Client: The target is KefG, the glutathione-regulated potassium-efflux system ancillary protein of Escherichia coli: MMSQPAKVLLLYAHPESQDSVANRVLLKPATQLSNVTVHDLYAHYPDFFIDIPREQALLREHEVIVFQHPLYTYSCPALLKEWLDRVLSRGFASGPGGNQLAGKYWRSVITTGEPESAYRYDALNRYPMSDVLRPFELAAGMCRMHWLSPIIIYWARRQSAQELASHARAYGDWLANPLSPGGR

The starting nanobody, numbered sequentially like the target, is: DVQLVESGGGLVQPGGSLRLSCAASGFTVSTGLLGWFRQAPGKEREFIGAIFWSLDLTYYADSEQGRFTISRDNSKNTLYLQMNSLRPEDTAVYYCAKGTRNTAATFRKGSDLYWGQGTLVTVSS

This is the structural model for those sequences.
Amino acid sequence: MMSQPAKVLLLYAHPESQDSVANRVLLKPATQLSNVTVHDLYAHYPDFFIDIPREQALLREHEVIVFQHPLYTYSCPALLKEWLDRVLSRGFASGPGGNQLAGKYWRSVITTGEPESAYRYDALNRYPMSDVLRPFELAAGMCRMHWLSPIIIYWARRQSAQELASHARAYGDWLANPLSPGGR
Amino acid sequence: DVQLVESGGGLVQPGGSLRLSCAASGFTVSTGLLGWFRQAPGKEREFIGAIFWSLDLTYYADSEQGRFTISRDNSKNTLYLQMNSLRPEDTAVYYCAKGTRNTAATFRKGSDLYWGQGTLVTVSS
């Protein structure tokens, strides 16, 4: 029986972090956990000049990689895309010899500006959120990572404080022991 | 070259208030945690609280009774500790500390932190 929970690297990407109540409420429990490293990408790389060897070292040190960000233009903030393109390189994450992430876990944690009902084939966005997030699922597969079901906070600006607190509790409970049988 | 300079310590009467400052230089404060510890005479260093700077998220020791408030001024790279309703038991040297790779939990253990020189707070009539 392991005496310590799996190590989590939480990559947080929000260019306007002070404006996101939902993301800040979710981060509160995460920053209190000893097994969770919160890595604020925009605070570290405001000029988009990413230290690739350092990011790859961080990835090697953790078993569970969490990508927490708003849904921007049906995807992610620009710096996270840059990070993905530069850090998940051939020879590290994929391709010959690129097995450094194999067997690790990927979980997306996403806030949206629209309700869940807007993500249906007969609704405004025409596709369910699983289709919108397919590129990330494919990226996890390319890295030979296990894709965990995303956590989605729909219509984040309309969530009550009580609803956000409930999401934050569930998120913190999962982060504290993310690879327990019930937490996968 | 990380430097943390505490100021604002001094003599204060019981029931009084005091605000400590910690000016940070030699690193970007936007990454990681800054926080406060204290060490009373004959006791081990005790965690008070910390802030995850870029997120403006604060954390306090479980023993904290709501008398102390941590805040920051991003434009001045300065961490504050507002202490209210001071008691003689609060007499200690107060230290500012910086962690770059710590979680809040590992920060409170005091390992691998950069430390200031401390500022003395004496609560006495």
């Amino acid at each position: 029986m392991m005496s310590q929970p799996a190590k989590v690297l939480l990559l947080y990407a929000h260019p306007e972090s002070q404006d996101s109540v939902a993301n800040r409420v979710l981060l509160k429990p995460a920053t209190q956990l000893s097994n969770v490293t919160v890595h604020d990408l925009y605070a570290h790389y405001p000029d988009f000049f990413i230290d690739i060897p350092r990011e790859q070292a961080l990835l090697r040190e953790h078993e569970v990689i969490v990508f927490q960000h708003p849904l921007y233009t049906y995807s992610c903030p620009a710096l996270l895309k840059e990070w993905l393109d530069r850090v998940l390189s051939r020879g590290f994450a994929s391709g010959p010899g690129g097995n450094q992430l194999a067997g690790k876990y990927w979980r997306s944690v996403i806030t949206t500006g629209e309700p869940e009902s807007a993500y249906r084939y007969d609704a405004l966005n025409r596709y369910p959120m699983s289709d919108v997030l397919r590129p990330f699922e494919l990226a996890a597969g390319m890295c030979r990572m296990h894709w965990l079901s995303p956590i989605i906070i729909y219509w984040a600006r309309r969530q009550s404080a009580q609803e956000l607190a409930s999401h934050a509790r569930a998120y913190g409970d999962w982060l504290a022991n993310p690879l327990s049988p019930g937490g996968r | 070259d990380v430097q943390l300079v505490e100021s604002g310590g001094g003599l204060v009467q019981p029931g009084g208030s005091l605000r400590l400052s910690c000016a940070a230089s030699g690193f970007t404060v936007s990454t990681g945690l800054l926080g406060w510890f204290r060490q009373a005479p004959g006791k081990e260093r005790e965690f008070i609280g910390a802030i995850f700077w870029s997120l403006d998220l604060t954390y306090y020791a479980d023993s904290e009774q709501g008398r102390f408030t941590i805040s920051r001024d991003n434009s001045k790279n300065t961490l504050y500790l507002q202490m209210n309703s001071l008691r003689p038991e609060d007499t200690a040297v107060y230290y500012c500390a910086k962690g770059t790779r710590n979680t809040a939990a590992t920060f409170r253990k005091g390992s691998d932190l950069y430390w200031g020189q401390g500022t003395l707070v004496t609560v006495s009539s």

Consultant: All structures and binding effects here come from computation, not measurement.

Client: Could you check whether the binder substitutions Ser54Trp, Leu55Tyr and Tyr59Arg give KefG a stronger partner than the starting design?

Consultant: No, a far weaker one is predicted. Originally, in CDR2, Ser54 hydrogen-bonds to target Asp40 and Gln18, Leu55 rests against target Tyr12 and Leu27, and Tyr59 lies along target Lys28, Thr31 and Gln32. The variant cannot be placed reliably, so its contacts are unknown.

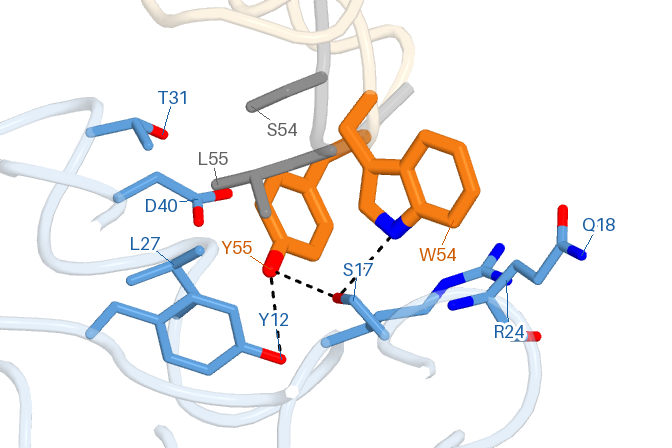
Leu55Tyr and Ser54Trp near target Tyr12, Leu27 and Asp40, with old side chains gray, new ones orange and target residues blue. Each close-up shows one of several predicted models, with close polar atoms joined by dashes; a bond that most other predictions lack is treated as absent in the text.

Client: Describe how the Leu57Val, Tyr59Phe variant binds compared with the starting design.

Consultant: It is predicted to bind more weakly. Val57 trades target Leu27 for Thr31. Phe59, lacking the hydroxyl, loses the hydrogen bond to target Thr31 and touches only Gln32. The starting design remains the current lead.

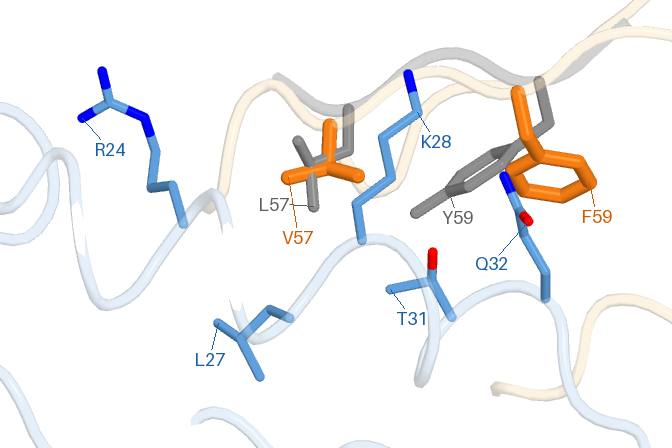
Leu57Val and Tyr59Phe beside target Leu27, Lys28, Thr31 and Gln32.

Client: Predict the effect of Leu57Phe with Arg108Lys on complex formation.

Consultant: Complex formation is predicted to be favoured, and both carry forward into the current lead. Phe57 keeps leucine's contacts with target Leu27 and Lys28 and adds Arg24 and Thr31. Binder position 108 makes no lasting contact either way, so the ring's wider coverage of the helix is the likelier cause, though it is not isolated.

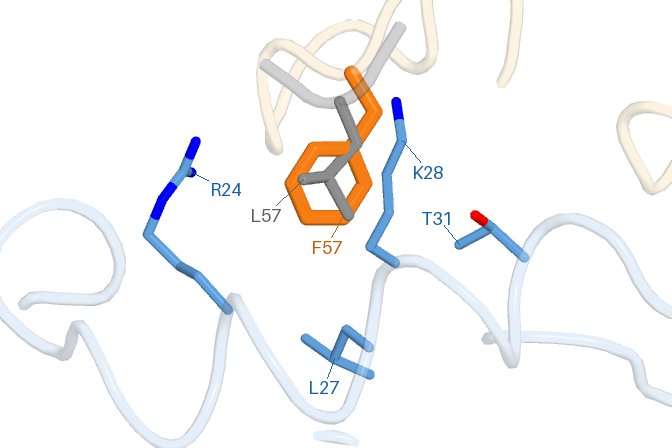
Leu57Phe beside target Arg24, Leu27, Lys28 and Thr31.

Client: Compare the Ser54Arg variant with the current lead: which binds more tightly?

Consultant: The lead does, as modelled. Arg54 replaces serine's hydrogen bond to target Asp40 with a salt bridge and also reaches His14, Ser17, Tyr42 and Ala43. However, binder Ser30 and Tyr59 lose hydrogen bonds, and binder Arg101 loses its salt bridge to target Glu61. Accommodating the long side chain may cost more elsewhere than it gains locally.

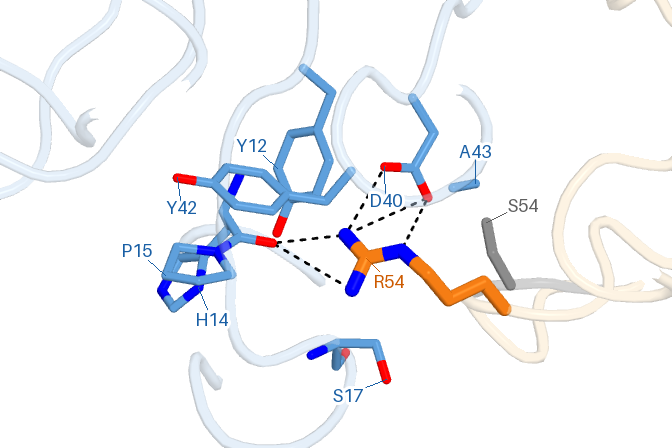
Ser54Arg among target His14, Ser17, Asp40, Tyr42 and Ala43.

Client: Does the nanobody bind better with Ser54Arg, Asp56Glu and Phe57Ile?

Consultant: No, the prediction is worse. Arg54 again pairs with target Asp40, and the same two hydrogen bonds disappear. Glu56 gains a backbone hydrogen bond to target Arg24, but Ile57 gives up the ring's contact with that residue.

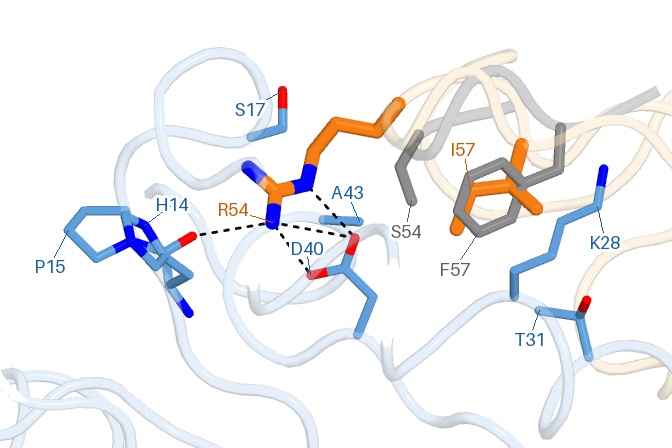
Ser54Arg and Phe57Ile near target Ser17, Lys28, Thr31 and Asp40.

Client: Predict the direction in which Leu55Phe with Asp56Ser shifts affinity.

Consultant: Downward; predicted affinity drops sharply. Phe55 keeps leucine's contacts and adds target Asp40, while Ser56 loses aspartate's faint contact with target Gln18 and Arg24. Binder Thr58 also loses its backbone hydrogen bond to target Lys28, suggesting that one or both substitutions unsettle CDR2.

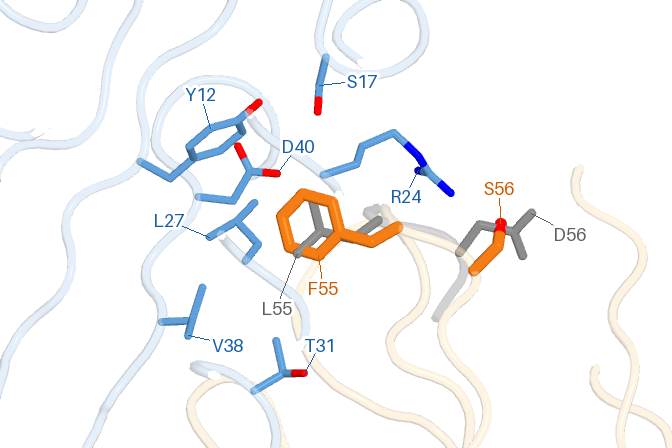
Leu55Phe and Asp56Ser near target Tyr12, Arg24, Leu27 and Asp40.

Client: Could you check whether Tyr59Ser, Thr103Tyr and Ala104Asn give KefG a stronger partner?

Consultant: No, a weaker one is expected. Ser59 and Asn104 both lose their predecessors' hydrogen bonds to target Thr31. In CDR3, Tyr103 leaves target Leu33 and Ser34 for a patch including Thr37, His39 and His44. The whole binder shifts, and the new contacts apparently do not repay the losses.

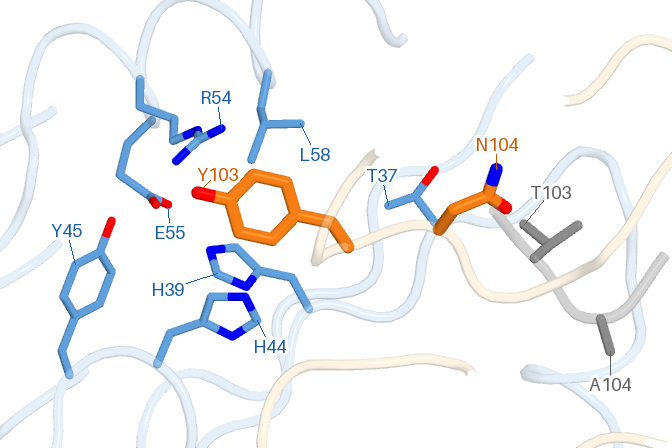
Thr103Tyr and Ala104Asn near target Thr37, His39 and His44, with the old binder laid onto the new pose.

Client: Describe how the Ser30Lys variant binds compared with the current lead.

Consultant: It is predicted to bind more tightly and becomes the current lead. In CDR1, serine's hydrogen bond to the backbone of target Ala43 gives way to a glancing lysine contact, while binder Thr31 settles against Ala43. That exchange does not clearly explain the gain.

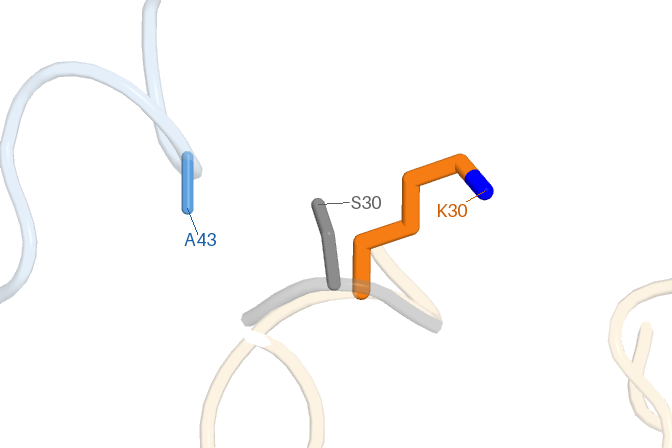
Ser30Lys beside target Ala43.

Client: Predict the effect of Phe57Gln on complex formation.

Consultant: It is predicted to be strongly disfavoured. Gln57 hydrogen-bonds to target Thr31 and the Arg24 backbone, but of the ring's packing only Lys28 remains. Binder Thr103, Ala104 and Thr106 lose contacts too. Polar bonds seem a poor replacement for broad nonpolar coverage of this helix.

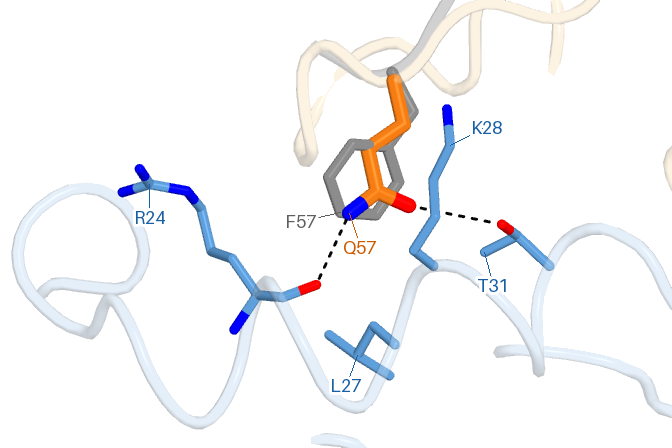
Phe57Gln beside target Arg24, Leu27, Lys28 and Thr31.

Client: Which binds more tightly, the Ser54Lys, Tyr59Arg variant or the current lead?

Consultant: The lead, by a wide predicted margin. The substitutions remove the hydroxyls that bond to target Asp40 and Thr31. No dependable arrangement of the complex emerges, so what the two long, positive side chains do instead is unclear.

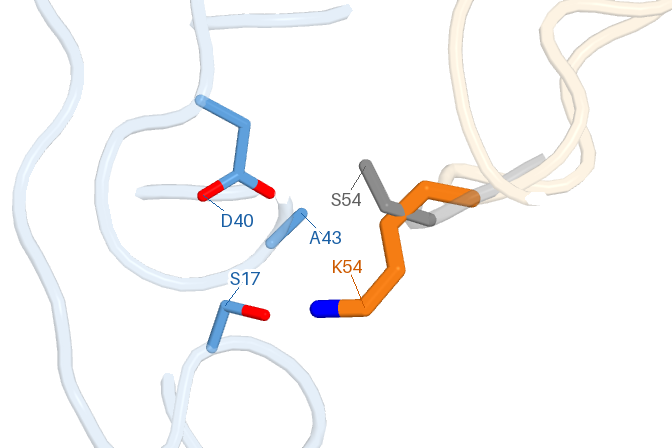
Ser54Lys near target Ser17, Asp40 and Ala43.

Client: Does the nanobody bind better with Tyr59Gln, Arg101Leu and Thr103Leu?

Consultant: No, computed binding is worse. Gln59 only grazes target Thr31 and Gln32, without tyrosine's hydrogen bond. Leu101 still meets target Leu58 and removes a like-charge approach to target Arg54, but forfeits the Glu61 salt bridge. Leu103 merely brushes target Leu33, where threonine was packed.

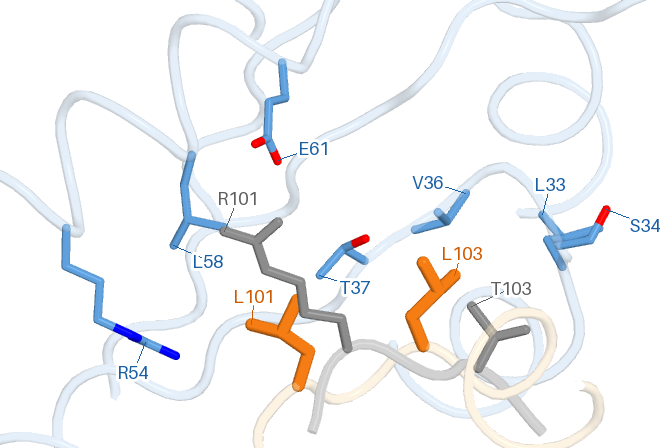
Thr103Leu and Arg101Leu near target Leu33, Ser34, Arg54, Leu58 and Glu61.

Client: In which direction does Tyr59Asn shift affinity?

Consultant: Downward; affinity is expected to drop. Asparagine seems too short to reproduce tyrosine's hydrogen bond to target Thr31 and packing against Gln32. Binder Thr103, Ala104 and Thr106 also lose contacts, so the tyrosine may help seat CDR3.

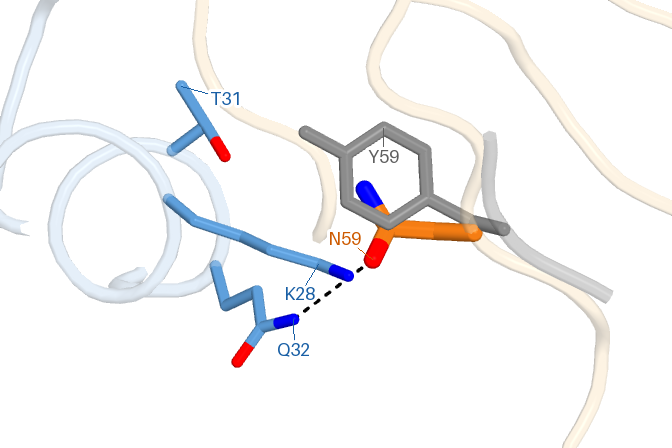
Tyr59Asn beside target Lys28, Thr31 and Gln32.

Client: Could you check whether the binder substitutions Thr31Leu, Tyr59Asn and Ala104Ser make a stronger partner?

Consultant: No, a much weaker one is predicted. Leu31 keeps threonine's contacts with target Ala43 and His44, and Ser104 still bonds to the backbone of target Thr31. Asn59 again hardly reaches the helix, and binder Phe52 loses target Val38. The drop exceeds that with Tyr59Asn alone, suggesting an added cost from its companions.

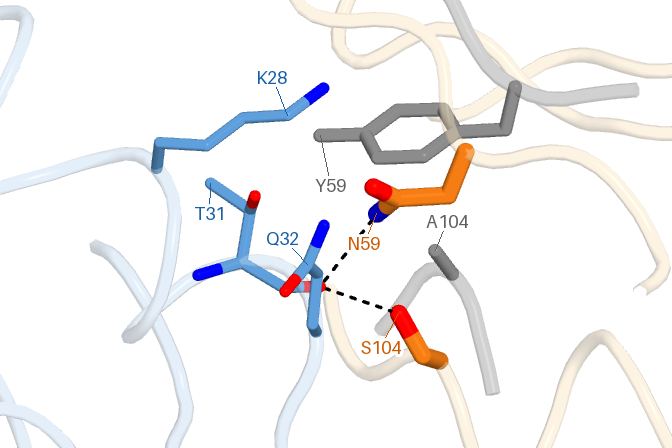
Tyr59Asn and Ala104Ser near target Lys28, Thr31 and Gln32.

Client: Describe how the Lys30Ser, Phe57Leu, Thr100Lys variant binds compared with the current lead.

Consultant: It binds far more weakly, as modelled. Leu57 loses the ring's contacts with target Arg24 and Thr31. Ser30, like lysine, only skims target Ala43, and binder position 100 has no stable contact before or after. Undoing two earlier substitutions plausibly explains the drop, though Lys100 may contribute.

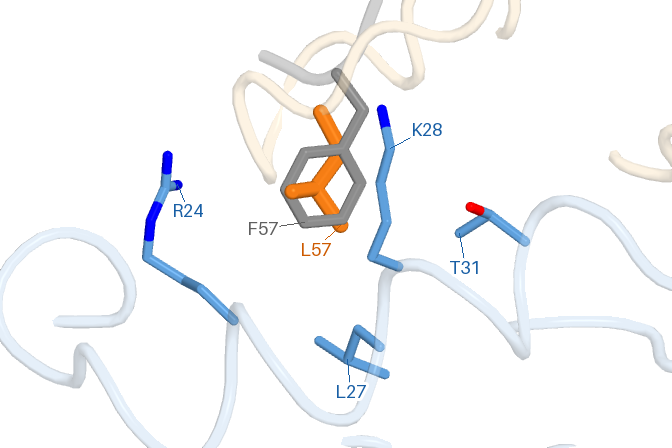
Phe57Leu beside target Arg24, Leu27, Lys28 and Thr31.

Client: Predict the effect of binder Thr31Leu alone on complex formation.

Consultant: Complex formation is predicted to be disfavoured. Leu31 keeps target His44 but loses Ala43. Leucine retained both in the earlier combination, so it can fit, but the smaller, polar threonine appears to suit this spot better.

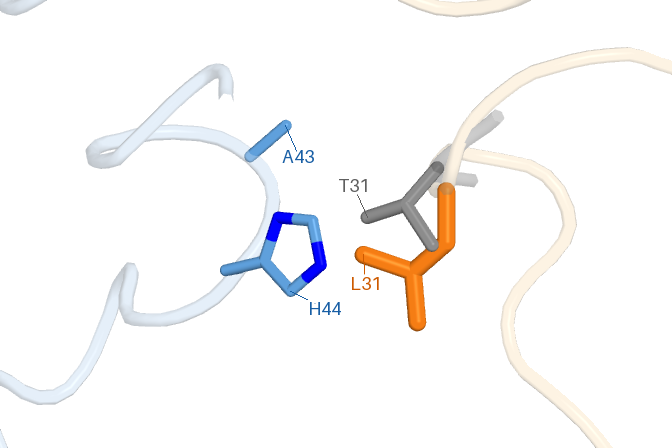
Binder Thr31Leu beside target Ala43 and His44.

Client: Which binds more tightly, the current lead or its variant with Gly32Tyr, Leu33Ile and Ala104Val?

Consultant: The variant is predicted to, and it becomes the current lead. Val104 packs against target Thr31 in place of alanine's backbone hydrogen bond, and binder Tyr59 gains target Lys28, while binder Thr31, Thr103 and Thr106 each lose a contact. Binder positions 32 and 33 make no persistent target contact before or after, though they might shape CDR1. No single substitution can be credited.

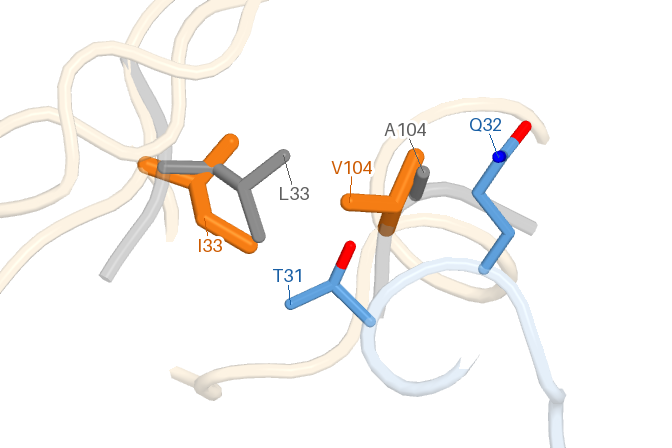
Ala104Val and Leu33Ile with target Thr31 and Gln32.

Client: Which design is best overall?

Consultant: That one, predicted to bind far better than the start. It carries Ser30Lys, Gly32Tyr, Leu33Ile, Leu57Phe, Ala104Val and Arg108Lys: DVQLVESGGGLVQPGGSLRLSCAASGFTVKTYILGWFRQAPGKEREFIGAIFWSLDFTYYADSEQGRFTISRDNSKNTLYLQMNSLRPEDTAVYYCAKGTRNTVATFKKGSDLYWGQGTLVTVSS

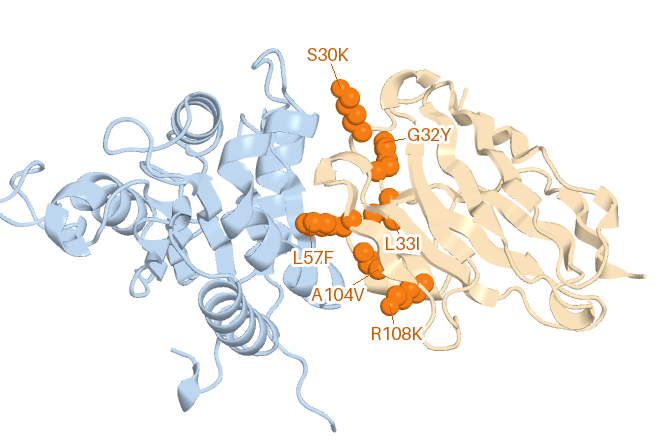
The final complex, with the target pale blue, the binder pale orange and side chains that differ from the start as orange spheres.

Client: What does this target want from a binder?

Consultant: The predictions favour an interface carried by CDR2 along the target helix spanning Arg24 to Gln32. Binder Phe57 supplies a broad aromatic face, Tyr59 a ring plus a hydroxyl for target Thr31, and Thr58 a backbone bond to target Lys28. Nearby, they favour small, polar Ser54 facing target Asp40, with hydrophobic Leu55 against target Tyr12 and Leu27, and Phe52 against target Thr31 and Val38.

Elsewhere on the binder, they favour Lys30 and Thr31, plus Val104 in company with Tyr32 and Ile33. They argue against replacing Tyr59, putting smaller or polar residues at 57, placing long side chains at 54, or pairing Phe55 with Ser56, although much of that evidence comes from combined substitutions. Extra local contacts are no guarantee of better predicted binding, especially when established hydrogen bonds are lost elsewhere.